# Shaping a minibinder against YadI

Let's begin with an arginine. It projects from a helix of our target, the putative phosphotransferase enzyme IIA component YadI, placing a positive charge right beside a patch of valine and leucines. Facing it is a three-helix minibinder of 73 residues.

Here is the target: MLGWVITCHDDRAQEILDALEKKHGALLQCRAVNFWRGLSSNMLSRMMCDALHEADSGEGVIFLTDIAGAPPYRVASLLSHKHSRCEVISGVTLPLIEQMMACRETMTSSEFRERIVELGAPEVSSLWHQQQKNPPFVLKHNLYEY

And here is the starting binder: MSSSEIIDRILEQFKDLLSEEDLRFIREFAEFYAEENGIDLSEDNLEFTVEMLTYIVNFMLWDEVERGRIKLV

Backbone model:
């Protein structure tokens, strides 16, 4: 089953998780990480890294974020770099996440990404879609002069 | 050379493209990631250090371009 890490500004991630569990019962492999004002990047990274490892069964993890480019999205994107079958989604809402509950049991991480972005378009996108727009080699050659 | 000195040398190349806040984030995340994976960001692991920082910097630059804060021309 795919793991979920729900991570949003303020209390929204925990509010989403609480609402889902109130309606559907306890969710396995699902963690909420709140990004409160004043939380350091280091602490956010530790919280999200712990959540990633706790949610992962070996079948992959979906990071569900509220705002593309905000700190939760940035940390998720960096954590996913060398972590197989991770996907990073932005722009999620409680109704959309609820629609995707059956898919976490039946889909691969890439199939899940494609479905949630399709359902949530145009407000929802992913790190994969961002990377398709942006070529991977923007950096100058002299970065390797060490 | 210490890990901090290697990171600083690499990040100096981007001081005009990224904010001090972004540079601090990159430094902090690189140190965090290395610690979590038991990797020493030193001259003995220079190839890994350069690869990791290249990825982080590339990600942050494209994030800034997508948000309209910088223009890659």
């Amino acid at each position: 089953m795919l793991g979920w890490v729900i991570t949003c500004h303020d209390d929204r991630a925990q509010e989403i998780l609480d609402a889902l569990e109130k309606k559907h019962g306890a969710l396995l492999q699902c963690r909420a990480v709140n990004f409160w004002r004043g939380l350091s990047s280091n602490m956010l990274s530790r919280m999200m890294c712990d959540a990633l490892h706790e949610a992962d069964s070996g079948e992959g993890v979906i990071f569900l974020t509220d705002i593309a480019g905000a700190p939760p999205y940035r940390v998720a994107s960096l954590l996913s770099h060398k972590h197989s079958r991770c996907e990073v989604i932005s722009g999620v809402t409680l109704p959309l996440i609820e629609q995707m509950m059956a898919c976490r049991e039946t889909m691969t991480s890439s199939e899940f990404r494609e479905r949630i972005v399709e359902l949530g378009a145009p407000e929802v996108s992913s790190l994969w879609h961002q990377q398709q727009k942006n070529p991977p080699f923007v950096l100058k050659h002299n970065l390797y002069e060490y | 050379m210490s890990s901090s000195e290697i990171i600083d040398r690499i990040l100096e190349q981007f001081k005009d493209l990224l904010s001090e806040e972004d540079l601090r984030f990159i430094r902090e995340f690189a140190e965090f990631y290395a610690e979590e994976n038991g990797i020493d960001l030193s001259e003995d692991n220079l190839e890994f250090t350069v690869e990791m920082l290249t990825y982080i910097v590339n990600f942050m630059l494209w994030d800034e371009v997508e948000r309209g804060r910088i223009k890659l021309v």

That arginine is the target's Arg74, and at the outset it forms salt bridges with the binder's Asp22, Asp63 and Glu64. The binder's second helix lays Phe25, Phe29 and Phe32 across the target surface around Ser45 and Leu78. Its third helix also covers Leu78 and, along with the first, meets the target's C-terminal tail.

Every structure and every shift in binding here comes from computation, not from experiment. Each mutant is built on the best design so far, which I call the parent sequence, and is compared with it.

## 1. Binder positions 64 and 67

With p.Glu64Arg/p.Arg67Val, the modelled interaction gets stronger. On the third helix, position 64 gives up its salt bridge to target Arg74, while Val67 still touches target Ala68 but loses the hydrogen bond to its backbone. Those losses hardly explain a gain. The benefit may lie farther away, where binder Ile10 and Gln13 form new hydrogen bonds with the target's tail. Both mutations carry forward.

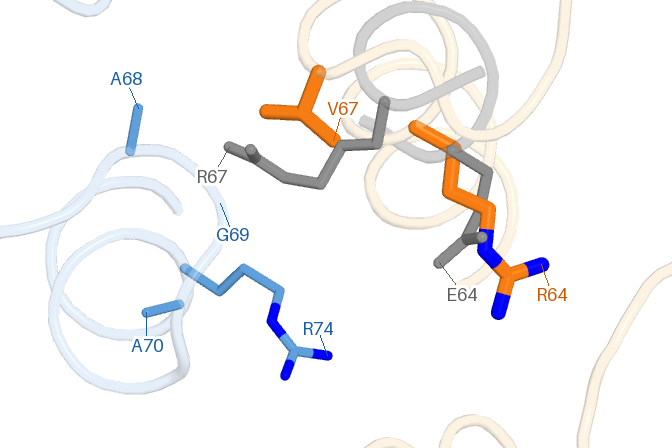
Here is p.Glu64Arg/p.Arg67Val, with old side chains in gray, new ones in orange, and target residues, including Ala68 and Arg74, in blue. Dashes in these pictures mark polar contacts in a single prediction; the text follows the consensus of the predictions, so the two can differ.

## 2. Binder positions 31 and 35

Next comes p.Glu31Arg/p.Glu35Arg, and the modelled interaction gets much weaker. On the second helix, Glu31 only grazes target Asn42, but Glu35 pairs with target Arg46. The mutant has no reliable placement, plausibly because positive charges now face that arginine. We keep the parent sequence.

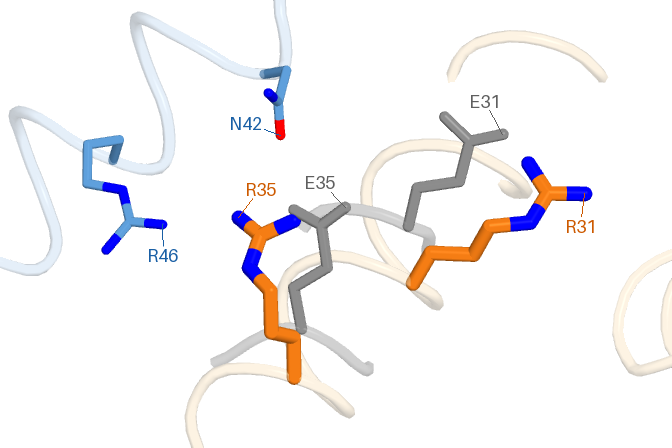
We see p.Glu31Arg/p.Glu35Arg beside target Asn42 and Arg46.

## 3. Binder positions 46, 55 and 62

The mutant p.Leu46Tyr/p.Tyr55Ile/p.Trp62Thr makes the modelled interaction far weaker. In the parent sequence, Trp62 spreads over target Leu127, Gln130, Gln131, Pro136 and Phe137; the small threonine offers just a backbone hydrogen bond to Gln130. Earlier in the third helix, position 55 lets go of target Leu78, and position 46 of target Tyr146. Any of these losses could contribute.

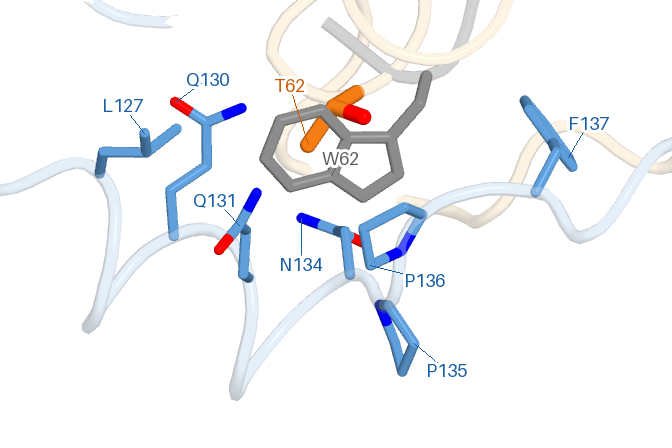
This is p.Trp62Thr among target Leu127, Gln130, Pro136 and Phe137.

## 4. Binder positions 25, 43 and 55

Now take p.Phe25Met/p.Glu43Gln/p.Tyr55Gln: the modelled interaction weakens sharply. Binder Phe25 normally nestles against target Ser41, Arg74, Val75 and Leu78. Tyr55 covers target Leu78 and His81, and Glu43, in a loop, hydrogen-bonds to target Tyr146. No dependable complex emerges, so I can only infer that removing both rings from around Leu78 is costly.

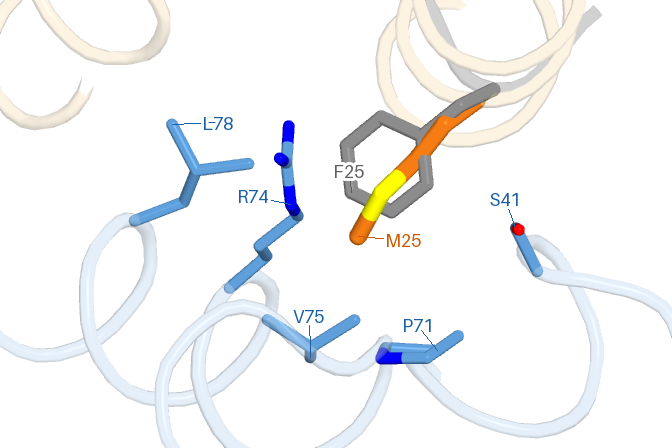
Target Arg74, Val75 and Leu78 surround p.Phe25Met.

## 5. Binder positions 1, 25 and 33

For p.Met1Ile/p.Phe25Thr/p.Tyr33Glu, the modelled interaction is again much weaker. Met1 and Tyr33 merely brush target Tyr146 and Lys82, so suspicion falls on position 25, where a short, polar threonine cannot fill the space of a ring. The mutant's placement is too uncertain to confirm this.

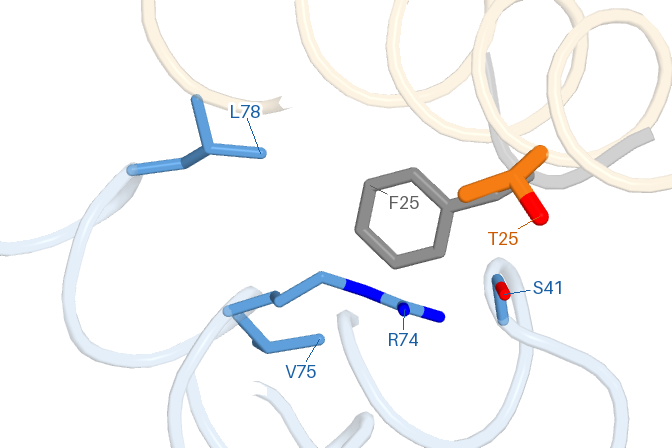
The view shows p.Phe25Thr with target Ser41, Arg74, Val75 and Leu78.

## 6. Binder positions 57, 66 and 67

With p.Val57Ile/p.Glu66Gln/p.Val67Gln, the modelled interaction gets much stronger. All three sit on the third helix. Isoleucine, a carbon larger than valine, now reaches target Leu139. Gln66 keeps the hydrogen bond to target Asn134 and rests against it, and position 67 shifts from target Ala68 to Gly69.

A closer fit along the tail may be the reason, although some hydrogen bonds there disappear, and no mutation can claim the gain alone. This becomes the parent sequence.

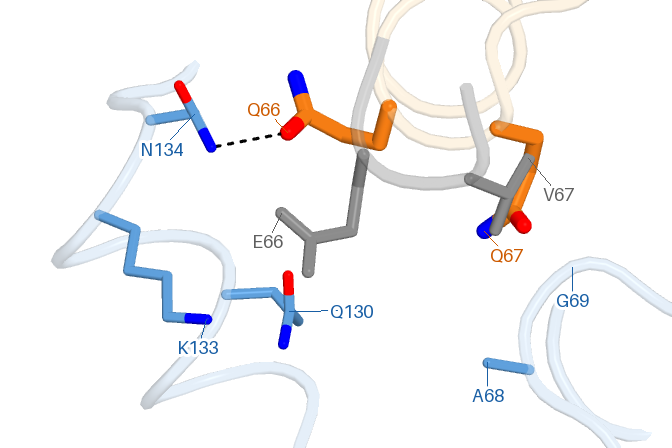
Here p.Glu66Gln/p.Val67Gln appears with target Ala68, Gly69, Gln130 and Asn134.

## 7. Binder positions 25 and 72

The pair p.Phe25Pro/p.Leu72Arg leaves the modelled interaction far weaker. Proline removes the ring lying on target Val75 and Leu78, and it tends to disrupt helices. Meanwhile, arginine puts a charge where the binder's end loop has a leucine against target Phe137. Either could explain why no convincing complex forms.

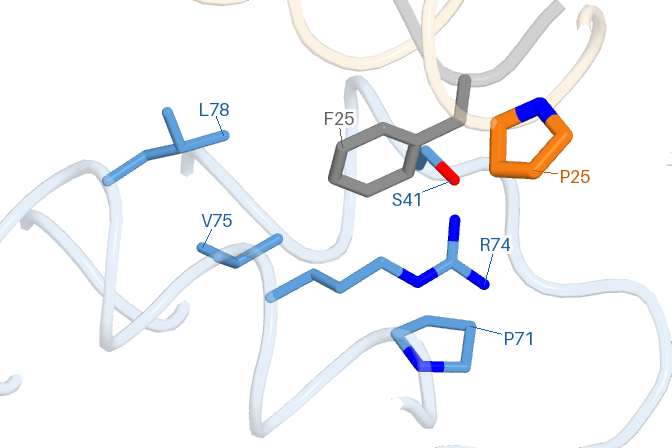
Laid onto the parent's pose, p.Phe25Pro is shown near target Pro71, Val75 and Leu78.

## 8. Binder positions 25 and 58

Under p.Phe25Asp/p.Asn58Trp, the modelled interaction weakens greatly. Aspartate brings a charge to the largely nonpolar seat of Phe25. On the third helix, Asn58 hydrogen-bonds to the backbone of target Leu139, and a bulky tryptophan may not fit there. Without a trustworthy pose, both remain inferences.

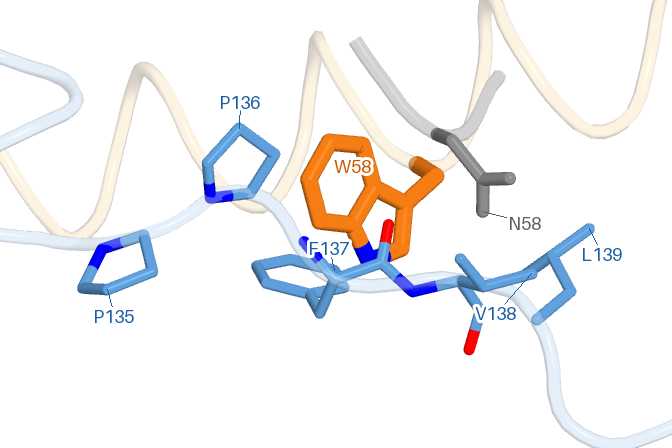
Overlaid on the parent's pose, p.Asn58Trp lies beside target Pro135 through Leu139.

## 9. Binder positions 21 and 32

What about p.Glu21Thr/p.Phe32Tyr? The modelled interaction gets much weaker. Glu21 has no lasting partner on the target, whereas Phe32 fits among target Asn42, Ser45, Arg46, Cys49 and Leu79. The mutant cannot be placed with confidence, perhaps because that niche has no room even for an added hydroxyl.

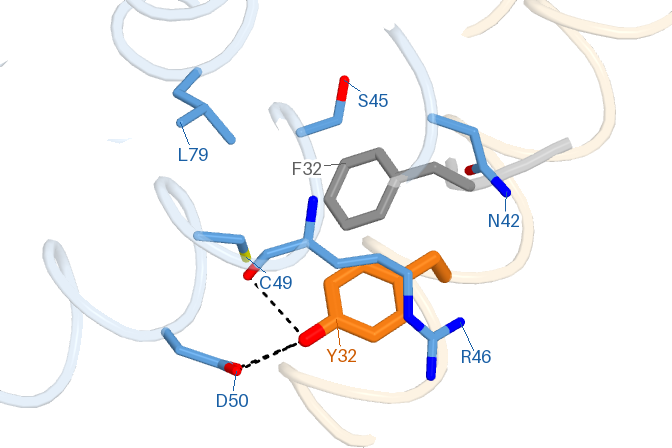
We see p.Phe32Tyr with target Ser45, Arg46, Cys49 and Leu79.

## 10. Binder positions 58 and 64

With p.Asn58Asp/p.Arg64Glu, the modelled interaction is essentially unchanged. Asp58 preserves the contacts with target Val138 and Leu139, including the backbone hydrogen bond. Position 64 trades a hydrogen bond to target Gly69 for a salt bridge to Arg74, which binder Asp22 and Asp63 also engage. These extra charge pairs bring no net gain, possibly because water competes for them. The parent sequence stays.

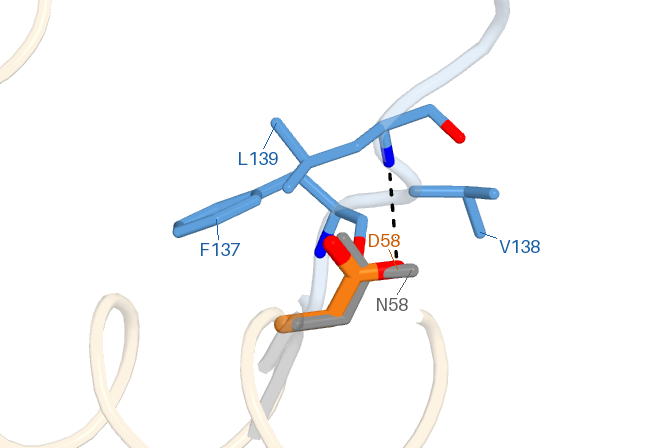
Target Phe137, Val138 and Leu139 accompany p.Asn58Asp.

## 11. Binder positions 55, 59 and 60

The mutant p.Tyr55Trp/p.Phe59Met/p.Met60Ala gives a weaker modelled interaction. Trp55 still covers target Leu78 and His81 and reaches Lys82, but lacks tyrosine's hydrogen bond to the Leu78 backbone. Met59 loses touch with target Arg74, and Ala60 scarcely reaches it. Thinner packing along the third helix and the missing bond probably share the cost.

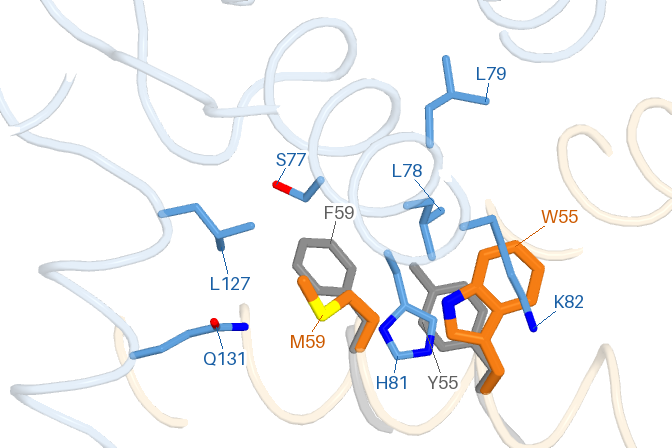
This is p.Tyr55Trp/p.Phe59Met against target Ser77, Leu78, His81 and Lys82.

## 12. Binder positions 35 and 55

After p.Glu35Asp/p.Tyr55Pro, the modelled interaction gets weaker. Asp35 maintains the salt bridge with target Arg46, so proline is the likelier cause. It loses the hydrogen bond and most of the contact that Tyr55 makes around target Leu78, and it may strain the third helix.

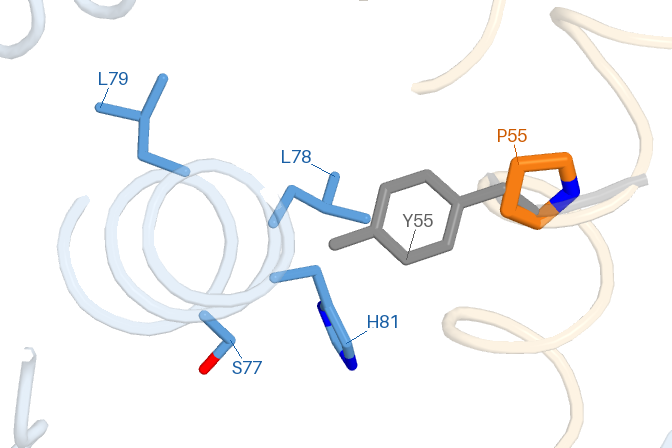
Here p.Tyr55Pro faces target Ser77, Leu78, Leu79 and His81.

## 13. Binder positions 28 and 67

Introduce p.Glu28Leu/p.Gln67Asn, and the modelled interaction becomes far weaker. Glu28, on the second helix, hydrogen-bonds to the backbone of target Ser41 and Asn42. They begin a helix, where free backbone amides welcome a carboxylate. Leucine touches Ser41 but makes none of those bonds. Since Asn67 still contacts target Gly69, I suspect mainly the lost glutamate.

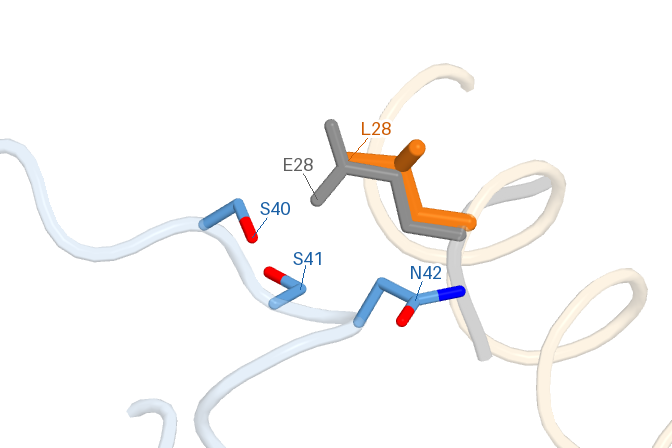
The close-up shows p.Glu28Leu at target Ser40, Ser41 and Asn42.

## 14. Binder positions 32, 58 and 67

With p.Phe32Asp/p.Asn58Leu/p.Gln67Ile, we get a much weaker modelled interaction. A charge replaces the ring beside target Cys49 and Leu79, leucine's side chain cannot hydrogen-bond to target Leu139, and isoleucine replaces the glutamine at target Gly69. There is no credible pose to help separate these effects.

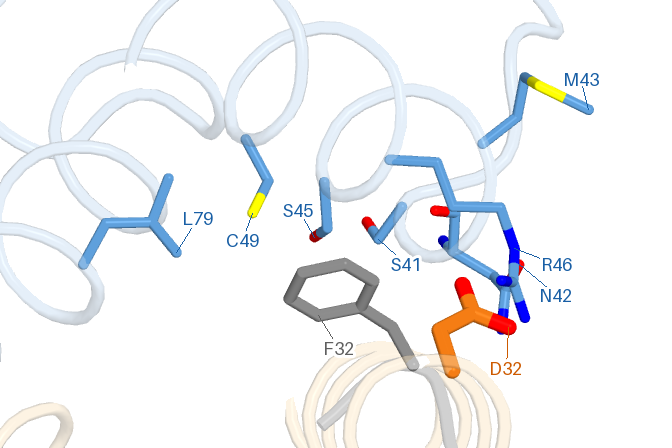
Placed on the parent's pose, p.Phe32Asp appears with target Ser45, Arg46, Cys49 and Leu79.

## 15. Binder positions 21 and 57

For p.Glu21Leu/p.Ile57Thr, the modelled interaction holds about level. Position 21 has no steady target contact with either side chain. Thr57 drops the contact with target Leu139 at little apparent cost, suggesting that Ile57 alone does not account for the sixth mutant's gain. We retain the parent sequence.

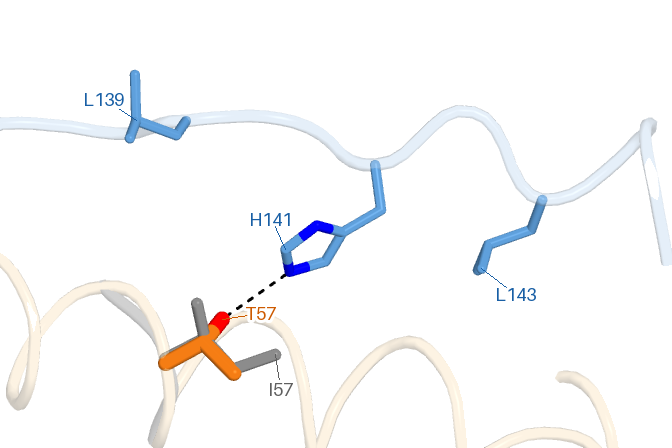
We see p.Ile57Thr near target Leu139, His141 and Leu143.

## 16. Binder positions 35 and 46

The pair p.Glu35Asp/p.Leu46Glu makes the modelled interaction stronger. Asp35 keeps the salt bridge to target Arg46. On the binder's third helix, Leu46 touches target Tyr144; glutamate holds that contact and adds packing and a hydrogen bond with target Tyr146. This extra hold on the tail is a plausible explanation, though the shorter acid at 35 may help too. Both mutations enter the parent sequence.

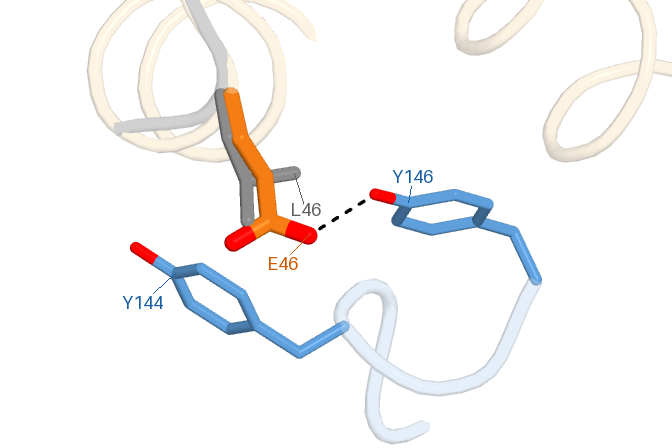
Target Tyr144 and Tyr146 are drawn with p.Leu46Glu.

## 17. Binder positions 47, 54 and 55

With p.Glu47Tyr/p.Thr54Ser/p.Tyr55Val, the modelled interaction weakens. Positions 47 and 54 only skim the target's tail, before and after. Val55 still meets target His81 but loses both the packing and the hydrogen bond at Leu78, which probably explains the decline.

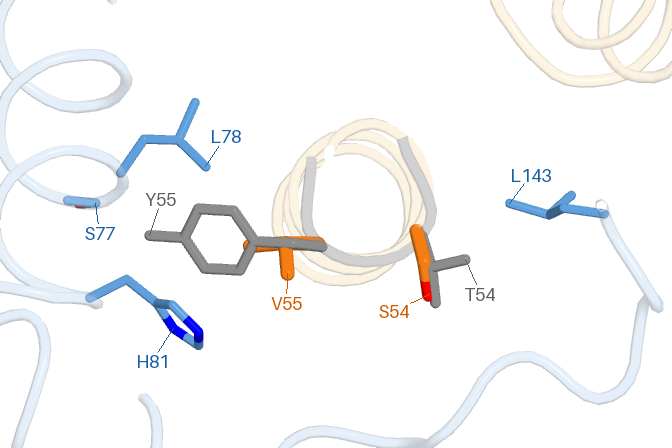
This view shows p.Thr54Ser/p.Tyr55Val with target Leu78, His81 and Leu143.

## 18. Binder positions 21 and 25

The mutant p.Glu21Met/p.Phe25Tyr has a far weaker modelled interaction. Position 21 remains off the interface. Phe25 contacts target Ser41, Pro71, Arg74, Val75 and Leu78, yet tyrosine retains only Ser41. A ring alone is apparently insufficient: the hydroxyl may be too bulky or too polar for this pocket.

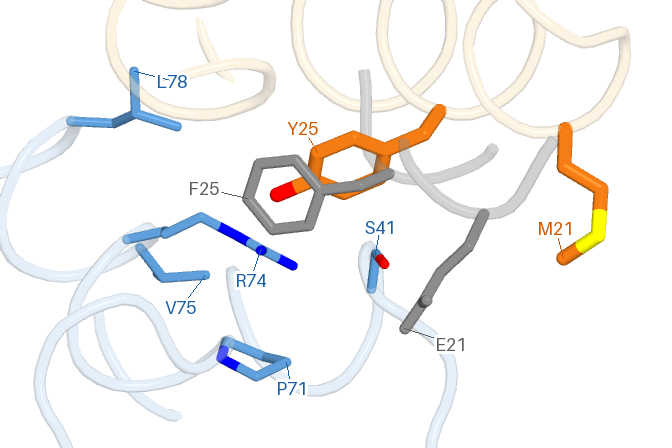
Here is p.Glu21Met/p.Phe25Tyr with target Ser41, Pro71, Val75 and Leu78.

## 19. Binder positions 32 and 35

Under p.Phe32Gln/p.Asp35Trp, the modelled interaction gets much weaker. A polar glutamine replaces the ring against target Cys49 and Leu79, and tryptophan cannot form the salt bridge to target Arg46. Both losses may matter, but the mutant's placement is unreliable.

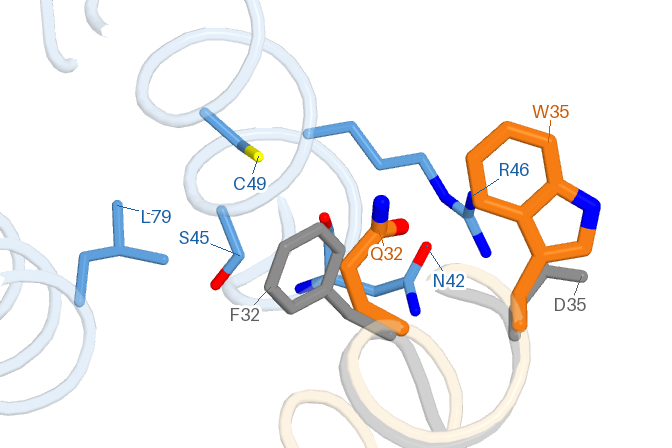
Superimposed on the parent's pose, p.Phe32Gln/p.Asp35Trp sits by target Arg46, Cys49 and Leu79.

## What this target wants from a binder

The best design overall is mutant 16, whose predicted interaction is much stronger than that of the start. Its net changes are p.Glu35Asp/p.Leu46Glu/p.Val57Ile/p.Glu64Arg/p.Glu66Gln/p.Arg67Gln, and its complex is modelled with confidence.

Here is its sequence: MSSSEIIDRILEQFKDLLSEEDLRFIREFAEFYADENGIDLSEDNEEFTVEMLTYIINFMLWDRVQQGRIKLV

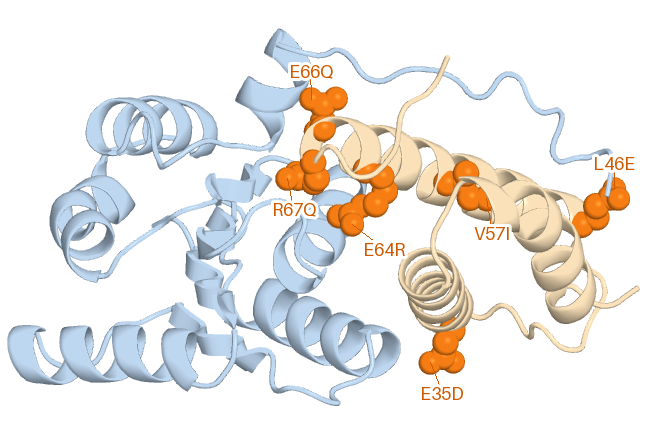
The whole final complex shows the target in pale blue, the binder in pale orange, and side chains that differ from the start as orange spheres.

Because the mutations come in groups, these lessons are inferences. The predictions favor an aromatic core: binder Phe25 against target Val75 and Leu78, Phe32 against target Cys49 and Leu79, and Tyr55 both packing and hydrogen-bonding at target Leu78. Binder Phe59 and the untested Phe29 complete that patch, while Trp62 covers the start of the target's tail.

Around the core, they favor well-placed polar groups: Glu28 at the backbone of target Ser41 and Asn42, an acid at 35 facing target Arg46, Glu46 beside target Tyr146, and asparagine or aspartate at 58 for the backbone of target Leu139. Glutamines suit binder positions 66 and 67, while 21, 57 and 64 appear more forgiving.

They disfavor shrinking or charging the core aromatics, adding a hydroxyl at 25 or 32, putting proline in the contact helices, and facing target Arg46 with positive charge. As for the target's Arg74, where we began, the predictions favor keeping nonpolar side chains against it and show no clear reward for surrounding it with more acids.